# Minibinder against a putative acetyltransferase (Gammaproteobacteria)

Target, putative acetyltransferase: MIVDTATKKDLSSIVSLVKQVANCDVLPLLSIQGQTEFTTRVLSDIETTLDTTGFCTLKVVIDKEIVGYGALRNGNYLTHLFISKHCQGKGIGKALLTRLLETSTESEIDLRSSINAANFYEKYGFNRIGEETEFNGIRFVPMRLVRF

Starting minibinder, the first reference: EEEIFSNDRESLESLLEELEEELEEQGYEDEELRRVIEIIRELLREAEERGEPEFAFQNWIIVRVRSRNGDVYIYIIIFFVGGFMVYRVRLRAQ

Backbone model:
Amino acid sequence: MIVDTATKKDLSSIVSLVKQVANCDVLPLLSIQGQTEFTTRVLSDIETTLDTTGFCTLKVVIDKEIVGYGALRNGNYLTHLFISKHCQGKGIGKALLTRLLETSTESEIDLRSSINAANFYEKYGFNRIGEETEFNGIRFVPMRLVRF
Amino acid sequence: EEEIFSNDRESLESLLEELEEELEEQGYEDEELRRVIEIIRELLREAEERGEPEFAFQNWIIVRVRSRNGDVYIYIIIFFVGGFMVYRVRLRAQ
């Protein structure tokens, strides 16, 4: 696998990746108009990570296919970490997260994790912060890595 | 059939009021409805404190709520850099 900087040339492939992830549960629930609005917002969201100063945005490539996408804002906030559903469990998330963290010199990095992903981040030194913990799938888990 | 609520504070506050009234009428027993209310409250709190919430964009949240007449409401919360969208899809009872 290759972990490399994502650029605007990767936009359509990254949008496809995010839509493939969403097609497992979100997109089938929406009308055609809703799916179009989702796609438009996802396109703008990904463009922001590719075009805006302050983002470090990486891709993971296997066999010329983008199977991972992640973005770190201002060196201190992880905004995106997407892995293709058929490639999960192959260490791609670890490789991507490790490389994202290496791009930053900041001692504290924050994120908000889904409940399902919180254990993954704990393995890499992120701790749950604040008074509330992960509960029943209805809250995001705010997490912070303190390093150096 | 579906409604879209963005991070527009006014529309989300109106939705929250509607849901809180519905939950109160049910005697606070609908756990799924409570879950949706808690998510929306947190989104509004974040927007007030930071202007725009920031999230790790990992997954979406999907909650199904069955009303007493048998209709099913599906809430889909989607997170973006600097924002979010809430969809509500109504499936009418047969």
């Amino acid at each position: 696998m290759i972990v490399d900087t994502a650029t605007k040339k990767d936009l359509s492939s990254i949008v496809s990746l995010v839509k493939q992830v969403a097609n497992c549960d979100v997109l089938p629930l929406l009308s055609i108009q809703g799916q179009t609005e989702f796609t438009t917002r996802v396109l703008s969201d990904i463009e922001t990570t590719l075009d805006t100063t302050g983002f470090c945005t990486l891709k993971v490539v296997i066999d010329k296919e983008i199977v991972g996408y992640g973005a770190l804002r201002n060196g201190n906030y992880l905004t995106h970490l997407f892995i293709s559903k058929h490639c999960q469990g192959k260490g791609i998330g670890k490789a991507l997260l490790t490389r994202l963290l290496e791009t930053s010199t900041e001692s504290e990095i924050d994120l908000r994790s889904s409940i399902n992903a919180a254990n993954f981040y704990e393995k890499y030194g992120f701790n749950r912060i604040g008074e509330e913990t992960e509960f029943n799938g209805i809250r995001f888990v705010p997490m912070r890595l303190v390093r150096f | 059939e579906e409604e879209i609520f963005s991070n527009d504070r006014e529309s989300l506050e109106s939705l929250l009021e509607e849901l809180e009234e519905e939950l109160e009428e049910q005697g606070y027993e609908d756990e799924e409805l409570r879950r949706v209310i808690e998510i929306i409250r947190e989104l509004l709190r974040e927007a007030e404190e930071r202007g725009e919430p920031e999230f790790a964009f990992q997954n979406w949240i999907i909650v199904r709520v069955r009303s007493r007449n048998g209709d099913v409401y599906i809430y889909i919360i989607i997170f973006f850099v600097g924002g979010f969208m809430v969809y509500r899809v109504r499936l009418r009872a047969q």

Every structure and every binding outcome on this page was computed, not measured.

## 1. I4→V/R35→Q/F55→A

This triple mutant ranked worse than the reference, which stayed in place. In the reference, binder R35 (helix 2) packed against target I138, and binder F55, in a loop, lay against target R112 and F140. Binder I4, on strand 1, only grazed target E37. The model gave no reliable placement for the mutant. Alanine offers far less surface than phenylalanine, which may have contributed, but the three mutations cannot be separated here.

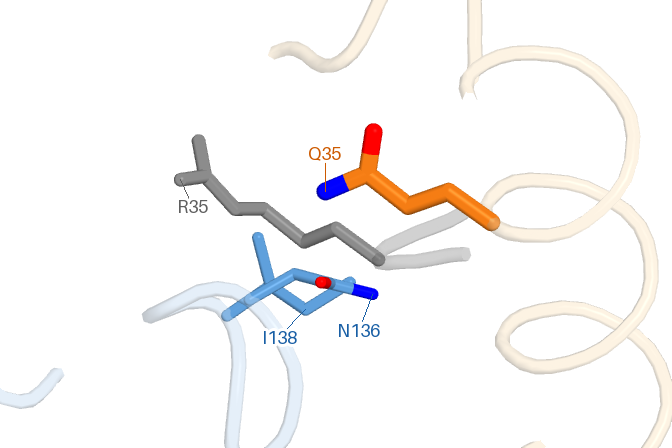
Close-up of binder mutation R35→Q, with the old side chain in gray, the new one in orange and target residues N136 and I138 in blue. Each close-up shows one of several predicted models, with close polar atoms joined by dashes; the discussion ignores those that don't recur across predictions.

## 2. I4→V

Alone, I4→V also ranked worse, so the reference was kept. The local contact gives no reason: I4 had only a light touch on target E37, whereas V4 packed against it. The binder did settle in a different pose, however, so the drop probably reflects a wider shift and not the loss of one contact.

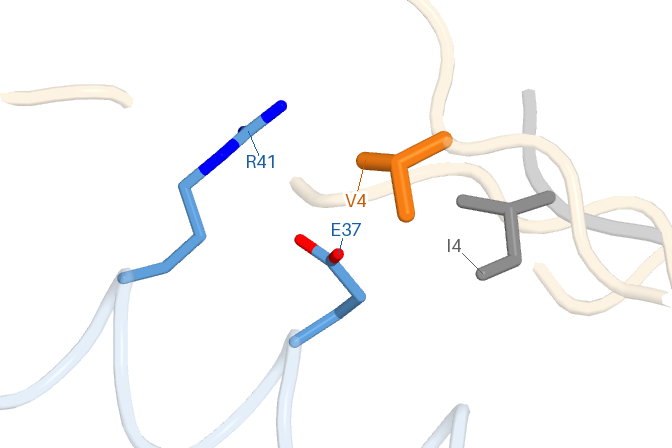
Close-up of binder mutation I4→V, with target residues E37 and R41.

## 3. I39→E/E42→N/I78→A

Predicted binding was essentially unchanged, and the reference was retained. On helix 2, I39 had packed on target I138; E39 made only slight contact with target I138, R139 and F140. Position 42 had no steady target contact before or after. On strand 3, I78 had packed on target F38, which A78 merely brushed. Binder Y87 now packed on F38 as well, which may have offset the lost hydrophobic surface. Binder R50 also no longer sat close to the like-charged target R112.

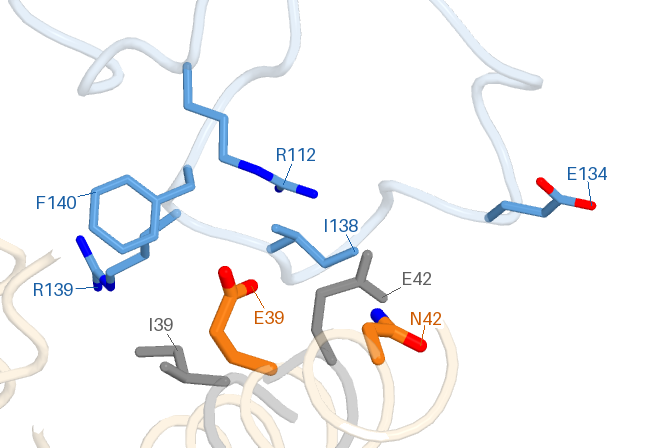
Close-up of binder mutations I39→E and E42→N, with target residues R112, E134, I138, R139 and F140.

## 4. Y87→N

The modelled interface deteriorated badly with this single mutation, and the reference did not change. Y87, on strand 4, had packed on target L30. No trustworthy pose emerged for the mutant, so N87 has no contacts to compare. Asparagine is small and polar, and probably cannot replace the broad aromatic surface that tyrosine laid against a leucine.

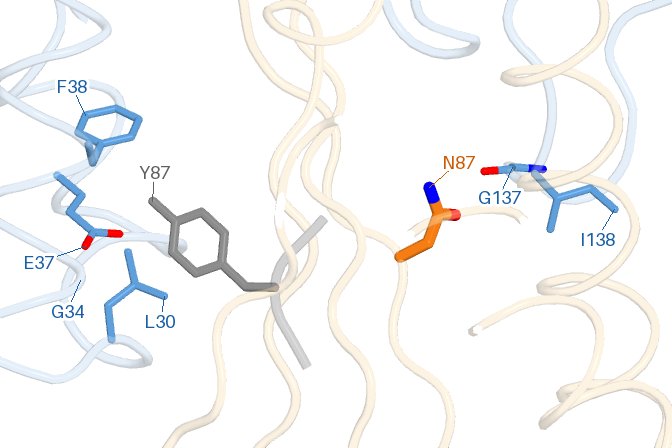
Close-up of binder mutation Y87→N, the mutant laid onto the earlier design's pose, with target residues L30, G34, E37, F38, G137 and I138.

## 5. I76→K

This mutant was predicted to bind more tightly and became the new reference. I76, on strand 3, had packed on target V26 and L29. K76 still packed on V26, and its side chain also hydrogen-bonded to the backbone of target D25, V26 and P28. Isoleucine's side chain cannot form such bonds, which likely explains the gain. Around it, binder I78 picked up V26 and L91 picked up L29, while W60 lost F38, and I62 and I74 lost L29.

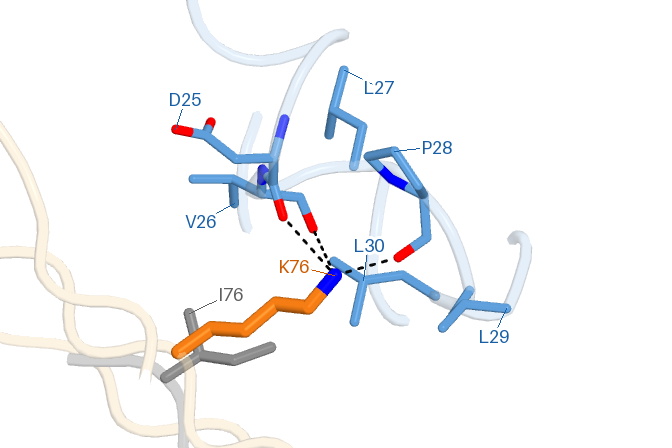
Close-up of binder mutation I76→K, with target residues D25, V26, L27, P28, L29 and L30.

## 6. F80→M

Predicted affinity decreased, and the K76 design remained the reference. F80, on strand 3, packed on target R41, V42 and D45, and M80 packed on the same residues. The contacts therefore do not account for the result. One possibility is that the aromatic ring suits the neighboring arginine better than methionine's flexible chain does.

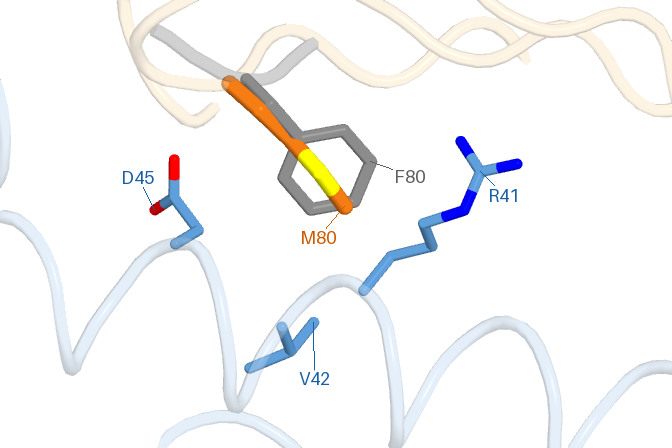
Close-up of binder mutation F80→M, with target residues R41, V42 and D45.

## 7. Q58→D

The mutant ranked worse and was not carried forward. In the reference, the side chain of loop residue Q58 hydrogen-bonded to the backbone of target L78 and to target Y121, and packed on target H80. D58 kept the bond to Y121 but lost the one to L78, packing instead on target L81 and F82. Neighboring binder residues lost contacts too: F55 with F140, A56 with T79 and F57 with D45. Aspartate is shorter than glutamine, and may not serve both hydrogen bonds at once.

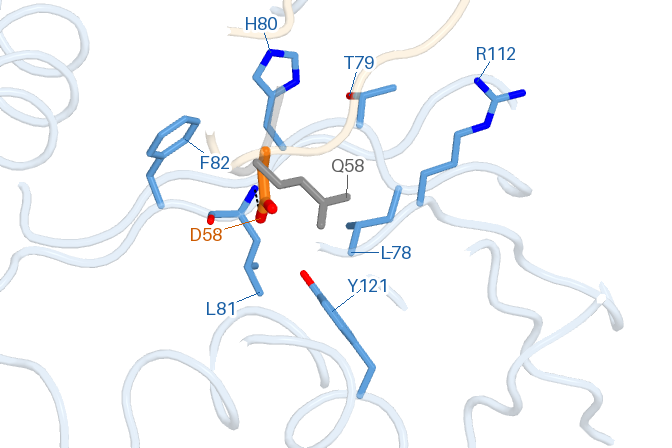
Close-up of binder mutation Q58→D, with target residues L78, T79, H80, L81, F82, R112 and Y121.

## 8. V81→D

This mutation left predicted binding about level, and the reference stood. V81, in a loop, hydrogen-bonded through its backbone to target D45 and packed on target T79. D81 kept the T79 packing and formed a salt bridge with target R73, but the D45 bond disappeared, as did binder E2's bond to the backbone of target G34. The new charge pairing was probably balanced by those losses.

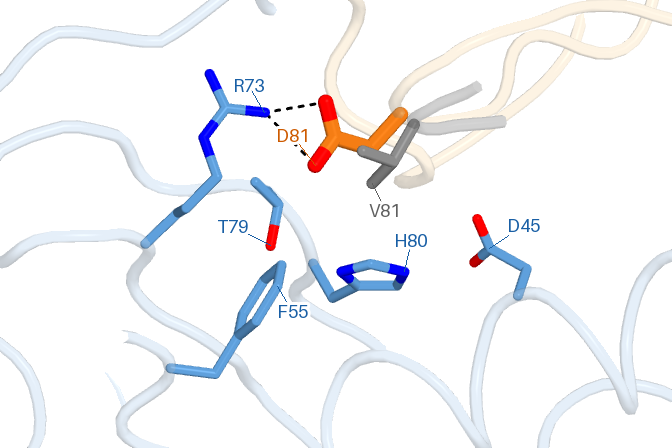
Close-up of binder mutation V81→D, with target residues D45, F55, R73, T79 and H80.

## 9. A56→H/K76→V

The double mutant ranked worse, leaving the reference as it was. In the loop, A56 had packed on target T79; H56 reached T79 and H80. At position 76, valine packed on target V26 and L29 but gave up lysine's hydrogen bonds to the backbone of D25, V26 and P28. Binder I62 and I74 regained L29 and E54 touched Y77, while I78 lost V26, V81 lost T79 and L91 lost L29. The missing hydrogen bonds are a plausible cause, though H56 may have contributed.

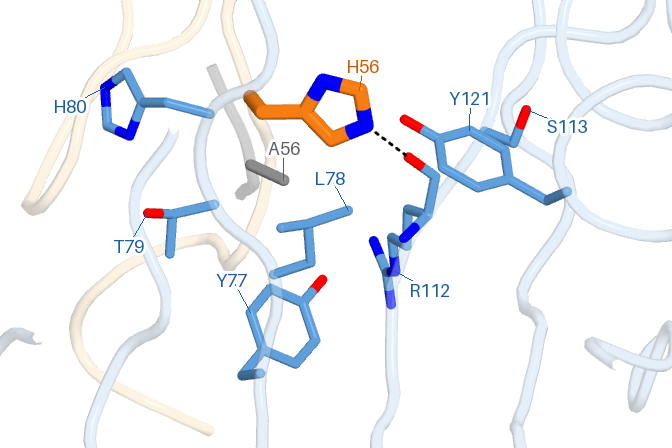
Close-up of binder mutation A56→H, with target residues Y77, L78, T79, H80, R112, S113 and Y121.

## 10. I4→T/F57→I/Y87→S

This mutant ranked far worse, and the reference held. I4 had packed on target E37. F57, in a loop, had packed on target V18, V42, D45, H80 and F82, with a backbone-to-backbone hydrogen bond to T79. Y87 had packed on target L30 and G34, its side chain bonding to the backbone of G34 and F38. The model could not place the mutant dependably. Two aromatic side chains were lost together, a likely source of trouble, but their shares remain unknown.

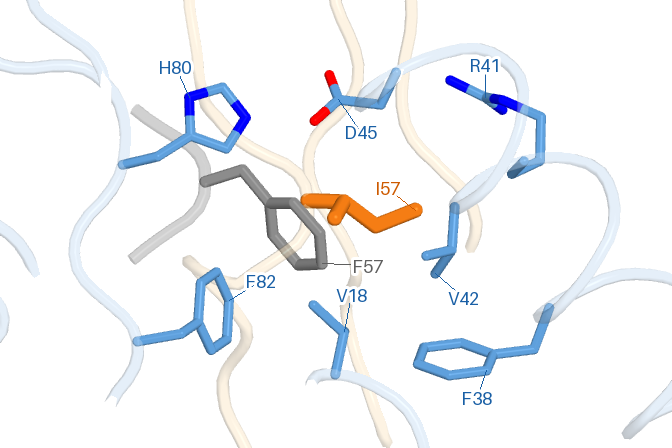
Close-up of binder mutation F57→I, the mutant laid onto the earlier design's pose, with target residues V18, F38, R41, V42, D45, H80 and F82.

## 11. E42→Q/E46→D/I62→M

Predicted binding was sharply reduced, so nothing was carried forward. On helix 2, E42 had lightly touched target F135 and R139, and E46 had formed a salt bridge with target R112. I62, on strand 2, had packed on target D25 and V26. No dependable pose came back. Aspartate keeps the negative charge of E46 on a shorter side chain, so it may not reach R112, but this trial cannot isolate that effect.

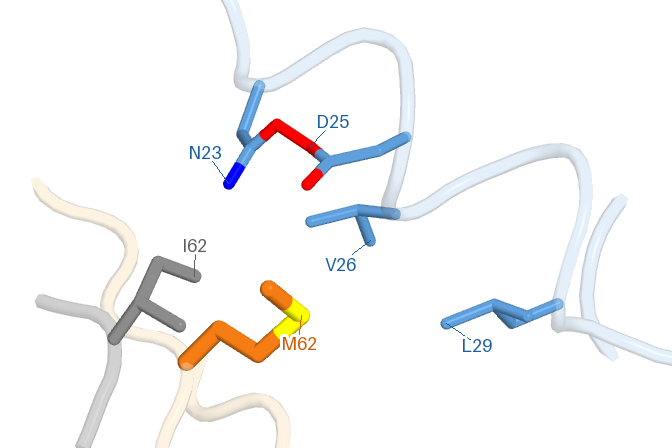
Close-up of binder mutation I62→M, with target residues N23, D25, V26 and L29.

## 12. K76→T

With this mutation alone, the design was predicted to bind more weakly, and K76 stayed in the reference. T76 still packed on target V26 but made none of lysine's hydrogen bonds to the backbone of D25, V26 and P28. Threonine is polar too, but is probably too short to reach them. New packing by binder E54 on Y77, I62 on L29 and V81 on D45 did not make up the difference; E2 lost L30, F57 lost D45 and Q58 lost H80.

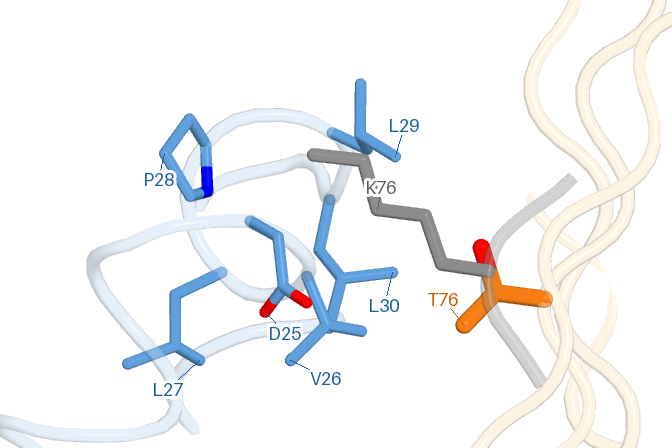
Close-up of binder mutation K76→T, with target residues D25, V26, L27, P28, L29 and L30.

## 13. E2→A/V81→G

The modelled interface collapsed in rank, far below the reference, which was kept. E2, on strand 1, had packed on target L30 and S31, and its side chain had hydrogen-bonded to S31 and to the backbone of S31 and G34. V81 had held D45 through its backbone and packed on T79. The mutant had no credible pose. Alanine cannot make E2's side-chain hydrogen bonds, a likely part of the loss, though V81→G was not tested separately.

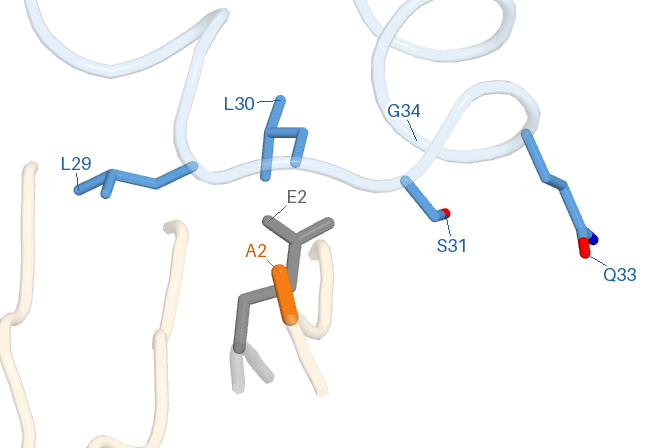
Close-up of binder mutation E2→A, with target residues L29, L30, S31, Q33 and G34.

## 14. I74→F/I78→V/Y87→N

This triple mutant ranked far worse and was dropped. I74 had only grazed target L29, I78 had packed on target V26 and F38, and Y87 had packed on L30 and G34 while bonding to the backbone of G34 and F38. Again the pose was unreliable. Y87→N had done similar damage alone in the starting design, so losing the aromatic ring is the likeliest cause; the two strand 3 mutations remain unjudged.

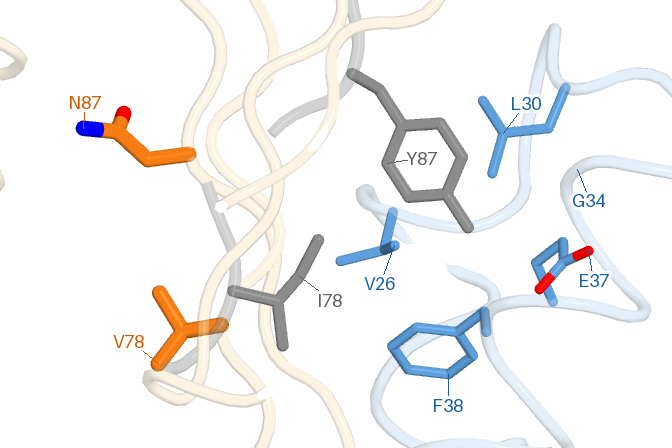
Close-up of binder mutations Y87→N and I78→V, the mutant laid onto the earlier design's pose, with target residues V26, L30, G34, E37 and F38.

## 15. E46→W/V81→K/L91→V

Predicted affinity decreased greatly, and the reference was unchanged. E46 had been salt-bridged to target R112, V81 had contacted D45 and T79, and L91, on strand 4, had packed on L29. The model offered no firm placement. Tryptophan has no charge with which to answer R112, which may have hurt, but the combination hides each mutation's share.

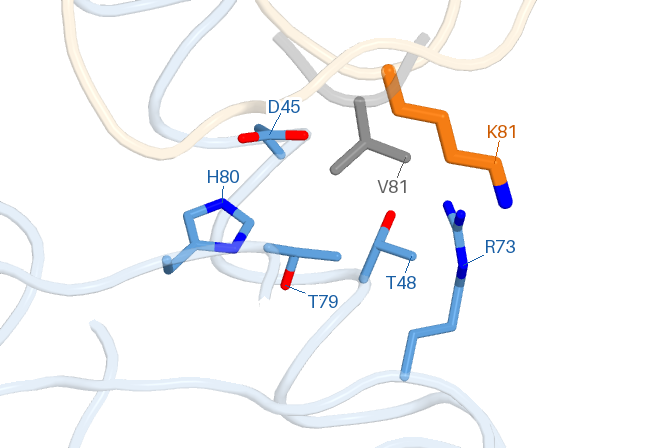
Close-up of binder mutation V81→K, with target residues D45, T48, R73, T79 and H80.

## 16. Y28→G/A56→G/V89→I

Predicted binding was improved, and this mutant became the new reference. Position 28, in a loop, had no steady target contact before or after. G56 touched target T79 more lightly than A56 had. On strand 4, V89 had only skimmed target L29 and L30, while I89 packed on them. Binder E42 also gained F140 and N59 gained S114, while E2 lost its packing on L30. Isoleucine's extra hydrophobic surface is a reasonable explanation, but the mutations were not separated.

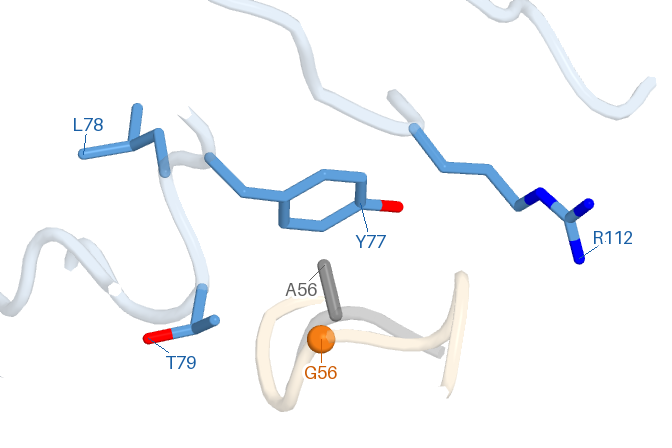
Close-up of binder mutation A56→G, with target residues Y77, L78, T79 and R112.

## 17. I4→V/V63→I

The double mutant ranked level with the reference, which was retained. I4 had packed on target E37, and V4 touched it only lightly. Position 63, on strand 2, had no steady target contact with either residue. The smaller valine may have cost little because this contact is peripheral, though V63→I could have masked an effect.

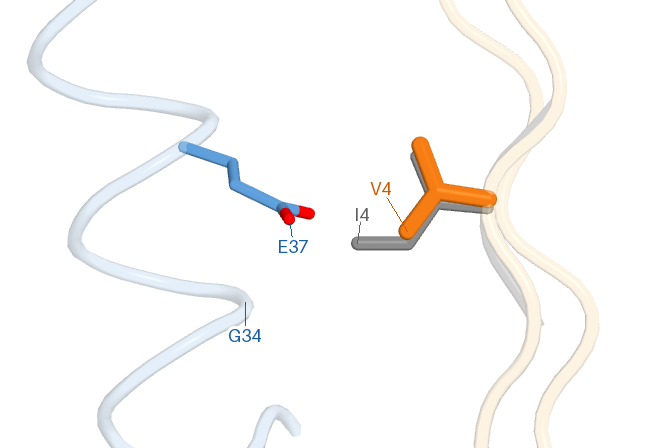
Close-up of binder mutation I4→V, with target residues G34 and E37.

## 18. V86→I/Y87→F

This mutant ranked better and replaced the reference. Position 86, on strand 4, had no steady target contact before or after. Y87 had packed on target L30 and G34 and hydrogen-bonded to the backbone of G34 and F38; F87 gave up those bonds but packed on L30, G34 and F38. Binder E42 lost F140. The aromatic packing seems to matter more here than the hydroxyl group, although V86→I may have helped.

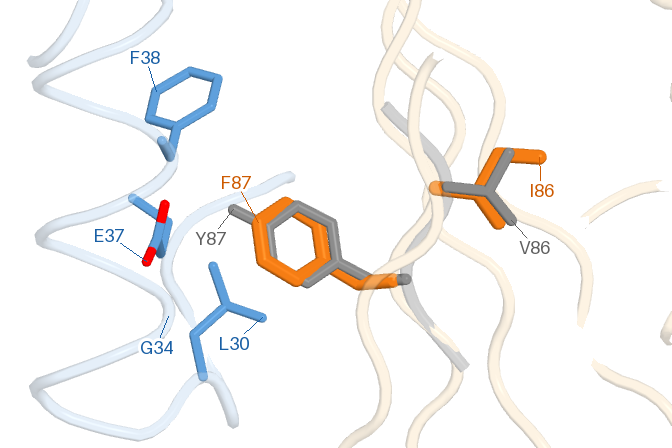
Close-up of binder mutations Y87→F and V86→I, with target residues L30, G34, E37 and F38.

## Best design

The last mutant was the best overall, ranking far better than the starting design. It carries Y28→G, A56→G, I76→K, V86→I, Y87→F and V89→I.

Final minibinder: EEEIFSNDRESLESLLEELEEELEEQGGEDEELRRVIEIIRELLREAEERGEPEFGFQNWIIVRVRSRNGDVYIYKIIFFVGGFMIFRIRLRAQ

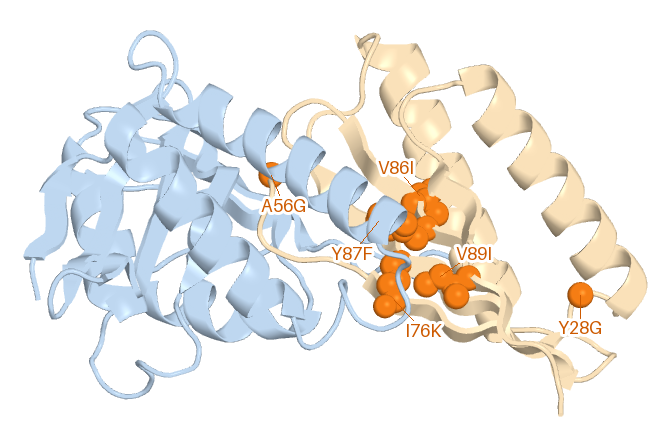
The whole final complex, with the target in pale blue, the binder in pale orange and the side chains that differ from the start as orange spheres.

## What this target wants from a binder

The predictions favor a large aromatic at binder position 87, facing target L30, G34 and F38. Asparagine alone was very damaging, serine failed in a combination, and phenylalanine appeared in an improved pair. Position 76 favors a long side chain that can hydrogen-bond to the backbone of the target's D25–P28 loop: lysine outranked isoleucine and threonine in single mutations, and valine appeared only in a weaker pair.

Phenylalanine is preferred at 80, beside target R41, V42 and D45, and glutamine at 58, near L78 and Y121. Isoleucine at 89 is promising against L29 and L30, but was tested only in company.

Other positions are less settled. E2 and E46 make polar or charged contacts with S31, G34 and R112, and F57 fills a largely hydrophobic patch; replacements there failed badly, but always alongside other mutations. Position 81 tolerated aspartate, while valine at 4 gave mixed results. W60 packs widely and was never varied. Neither was R50, which sits near the like-charged target R112 and would be worth testing.

What to avoid, on these predictions, is a small polar residue at 87, a short one at 76, and several simultaneous changes to contacting residues, which often left no reliable pose and little to learn from.